# Holding RelG: a nanobody between oily helices and a charged strand

How do you grip a surface that changes character every few ångströms? This site offers oily leucines on a helix, acidic side chains beside them, and a strand whose backbone can hydrogen-bond. An oily side chain that suits one patch is wasted on the next, and a charge needs its opposite close by. The target is RelG, the toxin of a bacterial toxin–antitoxin pair. The binder is a nanobody, a single antibody domain that reaches out with three loops, CDR1 to CDR3. Structures and outcomes here are all computed from models; none has been tested at the bench.

Target, RelG: MVWTIEFQEKPLKQLEKLGKTNATRIVSFLTDRIAMDGNPRRTGQALQGSELGNYWRYRVGDYRILCDIQDNKLVVLVIEIGHRKEVYR

Starting nanobody, the first baseline: QVQLQESGGGLVQAGGSLRLSCAASERTLSNYSVGWFRQGPGKEREFAAAILWVPGITYYADSVKGRFTISRDNDKNTVYLQMNSLKPDDTAVYYCAATSKYRILTPPQYRNYDYWGQGTQVTVSS

Folding the sequences together gives this model.
């Protein structure tokens, strides 16, 4: 079973601002480790306060990738890409 | 709206090469992921290659890896499929397709492409 990776507009713009190396690393992780694996929850971690586990966070190097896992559609929707050195409040 | 037009198809002997072009009118392709699909005689449409809007990210079907190269020329608003070492089994109508920039498509999910060209015939003779 192959999942589809989709991006909202904000994380797409964030990805465009990354250099080729970092963008490739993130996209390859999402396709090879998440979409092609068949279980998007095999790695990563559920976000606190998400009782049903739909919001999921992955770590790729210094980046954190926030996703909405849509089981009924077989879609992993990327909603944010953050760098660990950036302060989130 | 994106309108796509393929060109470069034709008749070629086995072992030969062809370069297909996918050009868009009125809208830039630089913001789109573009894929090439093909449909051989009596077969379903299948994925061949894709290039994402993220520079340097490409995908290939196993059957064409090492022989086909997808590339993008943003100045010409065109995506190319260079096909080398062609085999009779590569005979097909080749379609280019584009999806919105909000998606990364995996190879098996051709129905997620929003815009399609009309196709160009490639025939590889023995």
């Amino acid at each position: 079973m192959v999942w589809t990776i989709e991006f909202q507009e904000k994380p797409l713009k964030q990805l465009e601002k990354l250099g080729k190396t970092n963008a490739t690393r993130i996209v390859s992780f999402l396709t090879d480790r998440i979409a092609m694996d068949g279980n998007p929850r095999r790695t990563g971690q559920a976000l606190q306060g998400s009782e049903l586990g739909n919001y999921w966070r992955y770590r790729v190097g210094d980046y954190r990738i926030l996703c909405d896992i849509q089981d009924n559609k077989l879609v992993v929707l990327v909603i944010e890409i953050g760098h660990r050195k950036e302060v989130y409040r | 709206q994106v309108q796509l037009q393929e060109s470069g198809g034709g008749l070629v002997q086995a072992g030969g090469s062809l370069r297909l072009s996918c050009a868009a009118s009125e809208r830039t392709l630089s913001n789109y992921s573009v894929g090439w699909f093909r449909q051989g005689p009596g077969k379903e449409r299948e994925f061949a290659a894709a290039i994402l809007w993220v520079p340097g990210i490409t995908y290939y079907a196993d059957s064409v890896k090492g022989r086909f190269t997808i590339s993008r020329d943003n100045d010409k608003n065109t995506v190319y499929l260079q096909m080398n070492s062609l085999k009779p089994d590569d005979t097909a109508v080749y379609y280019c397709a584009a999806t919105s920039k909000y998606r990364i498509l995996t190879p098996p999910q051709y129905r997620n492409y929003d815009y399609w060209g009309q196709g160009t015939q490639v025939t590889v003779s023995s």

Numbering simply counts along each chain, not by an antibody scheme. In the baseline model, binder CDR2 lies over the target's helices: Trp53 packs against Leu12 and Leu15, Ile57 against Thr24, and Tyr59 packs against and hydrogen-bonds to Thr31. Binder CDR3 runs along the target's strand. Tyr102 and Ile104 pair backbone to backbone with Phe7 and Ile5, Arg103 forms a salt bridge with Glu6, and Gln109 hydrogen-bonds to Thr4 and to the backbone of Val2. Lys101 lies against Leu12.

## The outer part of CDR3 and the middle of CDR2

Asn112→Trp: keep or toss, binding-wise?

Result: Toss; binding is predicted to worsen. In the baseline, Asn112 only grazes target Thr4. The model finds no trustworthy position for Trp112, so its contacts cannot be read. One inference is that so large an aromatic ring is hard to fit beside a small, polar threonine.

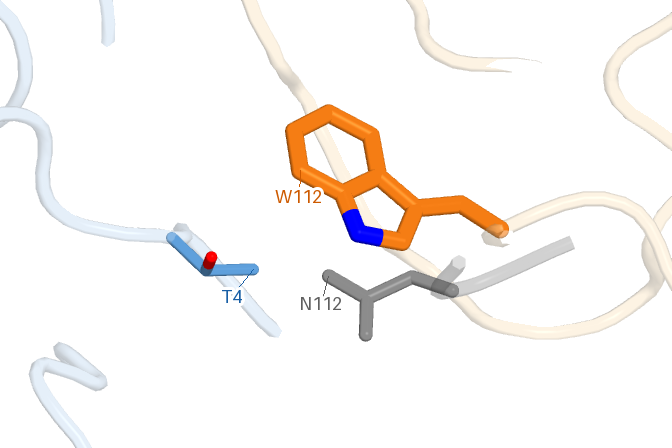
Close-up of Asn112→Trp near target Thr4, with the old side chain in gray, the new one in orange and the target in blue. Throughout, dashed lines are the polar contacts of just the one model drawn; the discussion ignores those that don't recur across predictions.

Would Val54→Ser/Ile57→Ser tighten or loosen the grip on the target?

Result: Loosen it, by prediction. Val54 lightly touches target Leu15 and Ala23, and Ile57 packs against Thr24. Neither serine is placed with confidence. Both edits swap an oily side chain for a small polar one, which probably gives up apolar contact with the helices. The pair was tried together, so the blame cannot be divided.

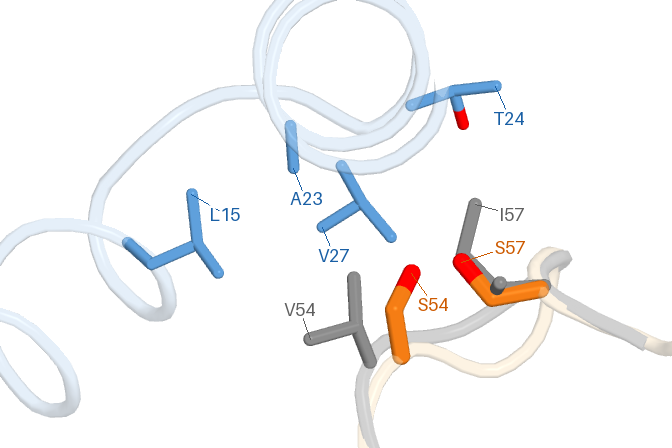
Val54→Ser/Ile57→Ser laid onto the earlier design's pose, with target Leu15, Ala23, Thr24 and Val27.

State whether Pro108→Phe is favourable or unfavourable for binding.

Result: Neither; it is predicted to be neutral, and the baseline stays. Pro108 has no lasting target contact, and Phe108 finds none either. The candidate does lose the hydrogen bond from the Gln109 side chain to the backbone of Val2. Perhaps that bond contributes little, since its loss brings no predicted penalty.

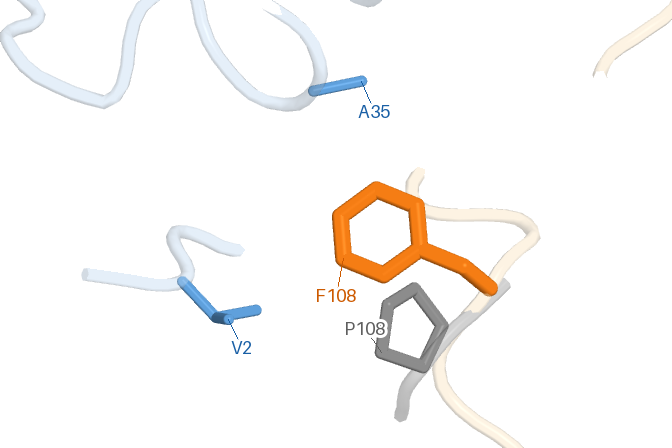
Close-up of Pro108→Phe, with target Val2 and Ala35.

## The stretch of CDR3 along the strand

Before I put Arg103→Met/Ile104→Phe on the order sheet, tell me: does it hurt binding to the target?

Result: Yes, binding is expected to suffer badly. Baseline Arg103 packs against target Glu6 and forms a salt bridge with it. Ile104 pairs its backbone with Ile5 and packs against Ile5, Phe7 and Val27. The model is unsure where either new side chain goes. Methionine carries no charge to answer Glu6, a likely part of the loss, though the Ile104 edit may matter as much.

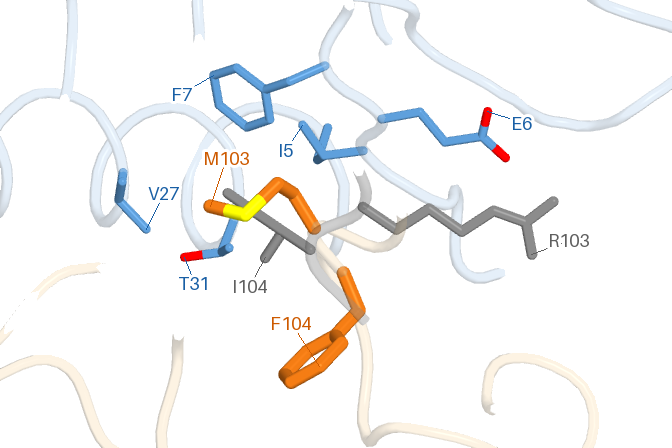
Arg103→Met/Ile104→Phe laid onto the earlier design's pose, with target Ile5, Glu6, Phe7, Val27 and Thr31.

If you can, please tell me: with the Tyr102→Leu variant, does the binder become less sticky toward the target?

Result: Yes, less sticky, by prediction. Tyr102 packs against target Leu12, while its backbone bonds with that of Phe7. The placement of Leu102 is too uncertain to say what replaces this. Leucine is oily, as Leu12 is, but it lacks tyrosine's polar hydroxyl, so the position may want some polarity.

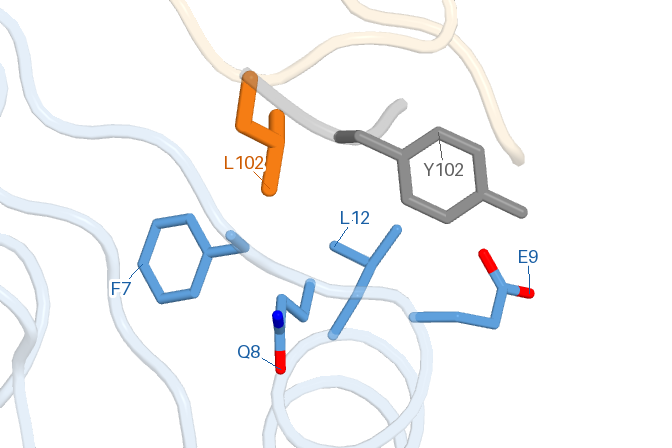
Close-up of Tyr102→Leu, with target Phe7, Gln8, Glu9 and Leu12.

## CDR2 over the helices, with a look back at Tyr102

Does Leu52→Tyr/Tyr59→Asp sacrifice binding strength?

Result: Yes, much of the predicted strength is sacrificed. Leu52 only brushes target Val27, whereas Tyr59 both packs against and hydrogen-bonds to Thr31. Neither replacement has a dependable modelled position. Aspartate is smaller than tyrosine, has no ring and brings a negative charge, so it probably replaces the packing poorly. The Leu52 edit may share the blame.

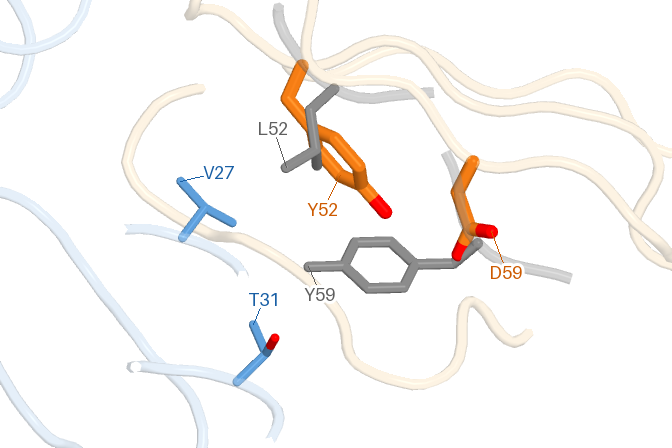
Close-up of Leu52→Tyr/Tyr59→Asp, with target Val27 and Thr31.

Trp53→Tyr/Tyr102→Ser: keep or toss, binding-wise?

Result: Either. Binding is predicted to be about the same, so the baseline is kept. Trp53 gives up its packing on target Leu12 and Leu15, and Tyr53 instead packs against and hydrogen-bonds to Glu16. Ser102 keeps the backbone pairing with Phe7 but drops the contact with Leu12. Gln109 again loses its bond to the Val2 backbone. A polar partner for Glu16 may offset the lost oily contact.

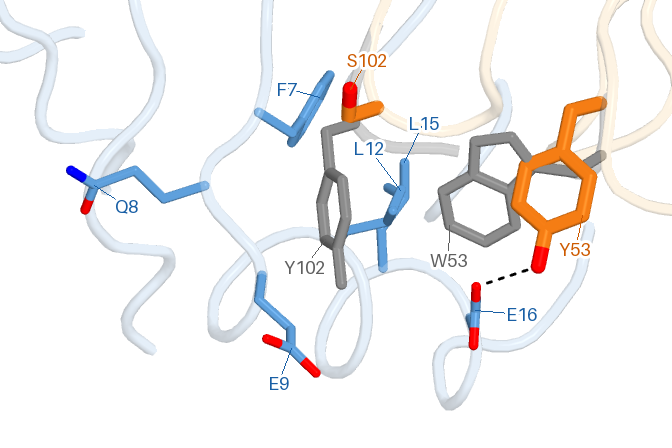
Close-up of Trp53→Tyr/Tyr102→Ser, with target Phe7, Gln8, Glu9, Leu12, Leu15 and Glu16.

Would Tyr59→Ala tighten or loosen the grip on the target?

Result: Loosen it, the model predicts. This is a single edit, so the effect belongs to Tyr59. The tyrosine's packing and hydrogen bond to target Thr31 are both at stake, and the modelled position of Ala59 is unreliable. Alanine is far smaller, and the lost aromatic bulk probably costs contact.

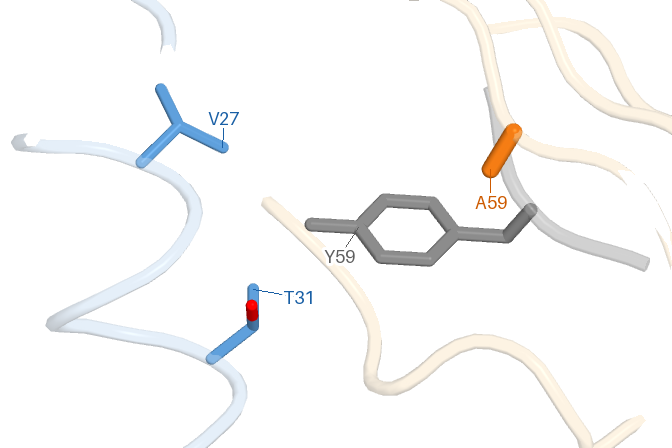
Close-up of Tyr59→Ala, with target Val27 and Thr31.

## Where CDR2 and CDR3 share the helix

State whether Lys101→Tyr/Thr106→Trp is favourable or unfavourable for binding.

Result: Unfavourable, and by a large predicted margin. Lys101 packs against target Leu12 and Thr106 against Val2. Neither aromatic replacement settles into a convincing pose. Tyrosine removes a positive charge from a surface that carries acidic Glu9 and Glu16, which may hurt; tryptophan's bulk may too. The two effects cannot be separated.

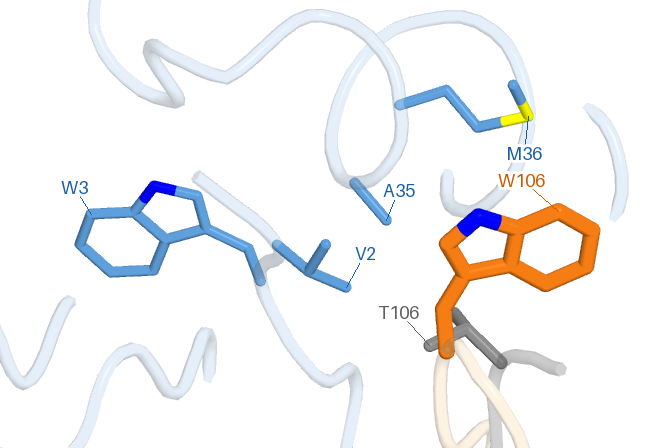
Close-up of Thr106→Trp, with target Val2, Trp3, Ala35 and Met36.

Before I put Trp53→Leu on the order sheet, tell me: does it hurt binding to the target?

Result: Yes, binding is predicted to suffer. Trp53 packs against target Leu12 and Leu15, and one might expect a leucine to do the same. The model, however, does not place Leu53 reliably. Unlike tryptophan or the tyrosine tried earlier, leucine has no polar group to offer nearby Glu16, which may be part of the reason.

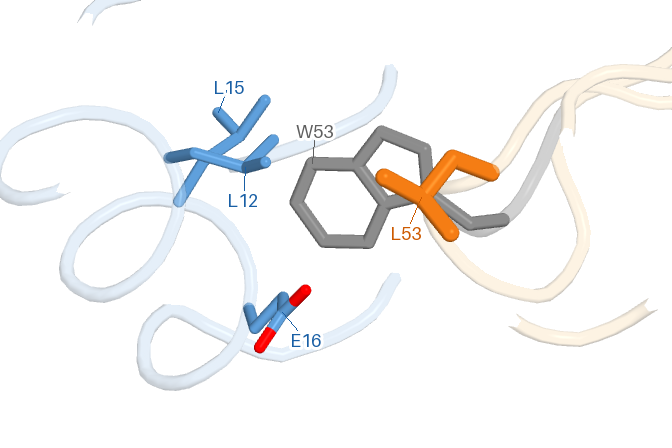
Close-up of Trp53→Leu, with target Leu12, Leu15 and Glu16.

If you can, please tell me: with the Ile57→Leu/Lys101→Val variant, does the binder become less sticky toward the target?

Result: Yes, far less sticky, by prediction. Ile57 packs against target Thr24 and Lys101 against Leu12; the new side chains have no clear modelled position. Isoleucine to leucine is a mild change in size and polarity. Valine, like the tyrosine tried at 101, lacks lysine's positive charge, so that loss is a reasonable suspect, though not an isolated one.

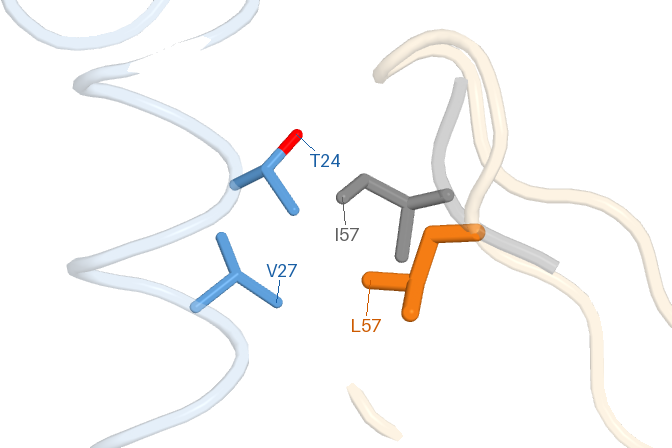
Close-up of Ile57→Leu, with target Thr24 and Val27.

## The middle of CDR3 and its surroundings

Does Leu105→Ser sacrifice binding strength?

Result: No, predicted strength improves, and this candidate becomes the baseline. Neither Leu105 nor Ser105 holds a steady target contact. Nearby, Pro107 gains packing on target Met36, while Ile104 loses its packing on Ile5 and Gln109 its bond to the Val2 backbone. That balance does not clearly explain the gain. Perhaps an oily side chain with no target partner is simply better replaced by a small polar one.

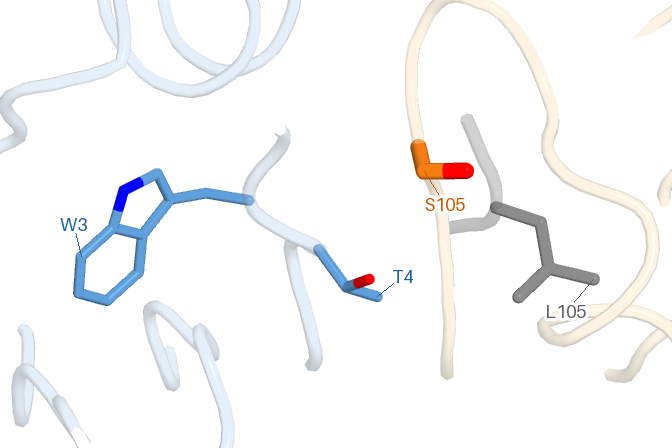
Close-up of Leu105→Ser, with target Trp3 and Thr4.

Arg111→Asp: keep or toss, binding-wise?

Result: Toss; binding is predicted to worsen. The edit turns a positive charge into a negative one, yet neither side chain makes a lasting contact with the target. The contacts therefore leave the result unexplained. The baseline still carries only Leu105→Ser.

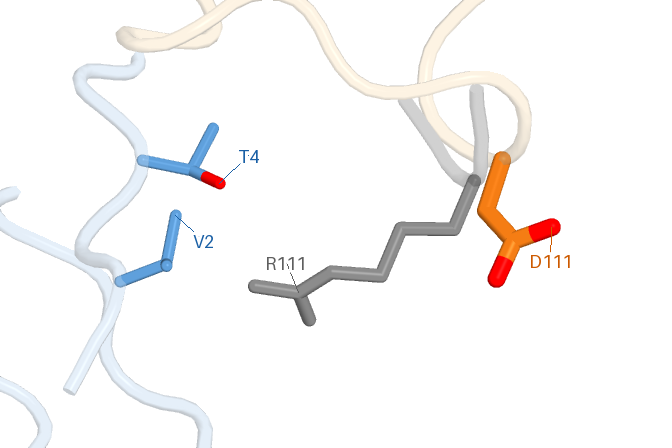
Close-up of Arg111→Asp, with target Val2 and Thr4.

Would Ser33→Asn/Thr106→Pro tighten or loosen the grip on the target?

Result: Tighten it, by prediction, and both edits join the baseline. Residue 33, in CDR1, has no steady target contact before or after. Thr106, which packs against target Thr31 and Met36 in the current baseline, gives way to Pro106, which also reaches Ala35. Trp53 now packs against Glu16 and Ser105 hydrogen-bonds to Thr4, while Pro107 leaves Met36. A compact, apolar proline plausibly suits Ala35 and Met36, but Asn33 may contribute too.

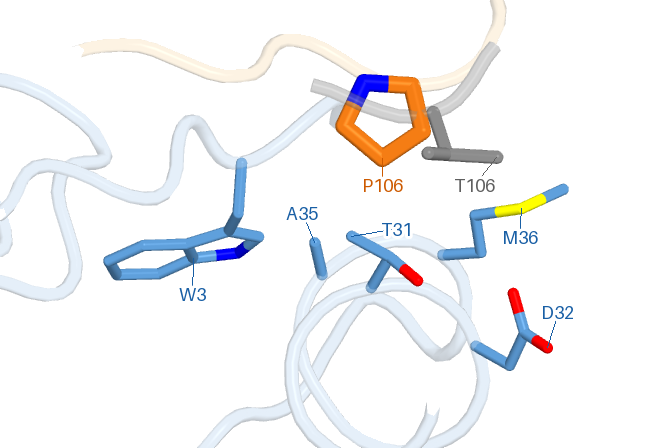
Close-up of Thr106→Pro, with target Trp3, Thr31, Asp32, Ala35 and Met36.

## CDR3 from 106 to 107, and CDR2 from 53 to 54

State whether Val54→Ile/Pro106→Thr is favourable or unfavourable for binding.

Result: Unfavourable, with a large predicted loss. Val54 packs against target Ala23, Thr24 and Val27, but Ile54 keeps only Val27. Thr106 keeps Thr31 and gives up Ala35 and Met36. Also gone are Trp53's packing on Glu16 and Ser105's bond to Thr4, though Gln109 gains packing on Val2. Threonine's greater polarity may suit Ala35 and Met36 less well, but the Val54 edit is not cleared.

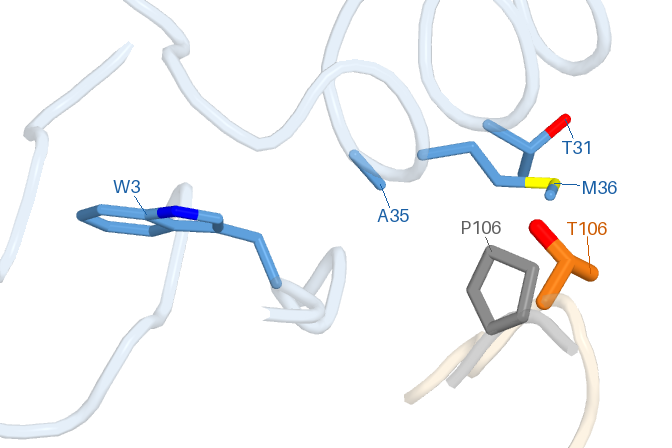
Close-up of Pro106→Thr, with target Trp3, Thr31, Ala35 and Met36.

Before I put Pro107→Asn on the order sheet, tell me: does it hurt binding to the target?

Result: Yes, binding is expected to suffer greatly. Pro107 and Asn107 alike make only a glancing contact with target Val2. The one listed loss is the hydrogen bond between neighbouring Ser105 and Thr4. That may contribute, but it seems too little to account for so large a drop.

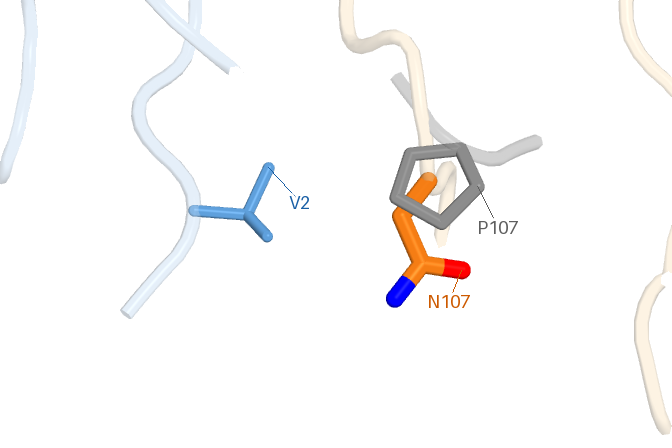
Close-up of Pro107→Asn, with target Val2.

If you can, please tell me: with the Trp53→Ser/Val54→Ile variant, does the binder become less sticky toward the target?

Result: No, it is predicted to become stickier, and both edits enter the baseline. Trp53 packs against target Leu12, Leu15 and Glu16; Ser53 makes a hydrogen bond to Glu16. Ile54 moves from Ala23, Thr24 and Val27 to Leu12 and Leu15. Pro55 gains packing on Glu16 and Ile57 on Ala23, while Tyr59 loses its hydrogen bond to Thr31. Plausibly, the polar serine now serves the acid and the oily isoleucine the leucines. The credit belongs to the pair.

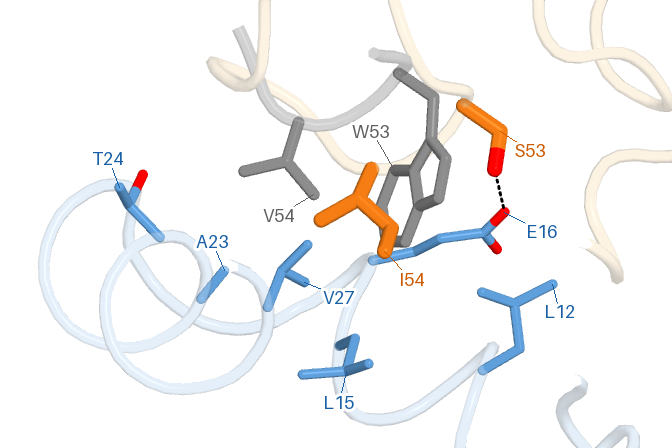
Close-up of Trp53→Ser/Val54→Ile, with target Leu12, Leu15, Glu16, Ala23, Thr24 and Val27.

This last candidate is the best overall, predicted to bind far better than the start. It carries Ser33→Asn, Trp53→Ser, Val54→Ile, Leu105→Ser and Thr106→Pro.

Best design: QVQLQESGGGLVQAGGSLRLSCAASERTLSNYNVGWFRQGPGKEREFAAAILSIPGITYYADSVKGRFTISRDNDKNTVYLQMNSLKPDDTAVYYCAATSKYRISPPPQYRNYDYWGQGTQVTVSS

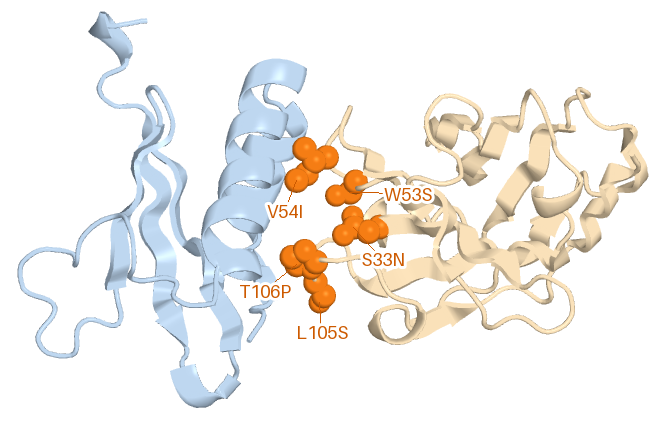
The whole complex, target in pale blue and binder in pale orange, with the side chains that differ from the start as orange spheres.

## What this target wants from a binder

Over the helices, the predictions favor oily side chains at binder 54 and 57, facing target Leu12, Leu15, Ala23, Thr24 and Val27. Serine at both together is predicted to hurt. Isoleucine at 54 appears in one losing pair and one winning pair, so its value seems to depend on its company. At 53, a side chain that can hydrogen-bond to Glu16 looks suitable: tyrosine and serine do so in the models, each alongside another edit, while leucine alone is predicted to weaken binding.

At 59, keep the aromatic bulk: alanine alone is predicted to be worse. Its hydrogen bond to Thr31 seems less essential, since the best design lacks it. At 101, lysine is the safe choice. It packs against Leu12 and, in the best design, forms a salt bridge with Glu16; both uncharged replacements came in pairs with large predicted losses.

Along the strand, 102 and 104 pair their backbones with Phe7 and Ile5. Tyrosine at 102 is favored over leucine, though serine was tolerated alongside Tyr53. Arg103 and Ile104 are best left alone, though only a joint edit tested them. A small polar serine at 105 is favored, and in the best design it bonds to Thr4. At 106, compact, apolar proline fits Thr31, Ala35 and Met36, although it was only ever tested with other edits.

Avoid tryptophan at 112, asparagine at 107 and aspartate at 111. The contacts explain the last two poorly, a reminder that a residue barely in contact with the target can still matter to the prediction.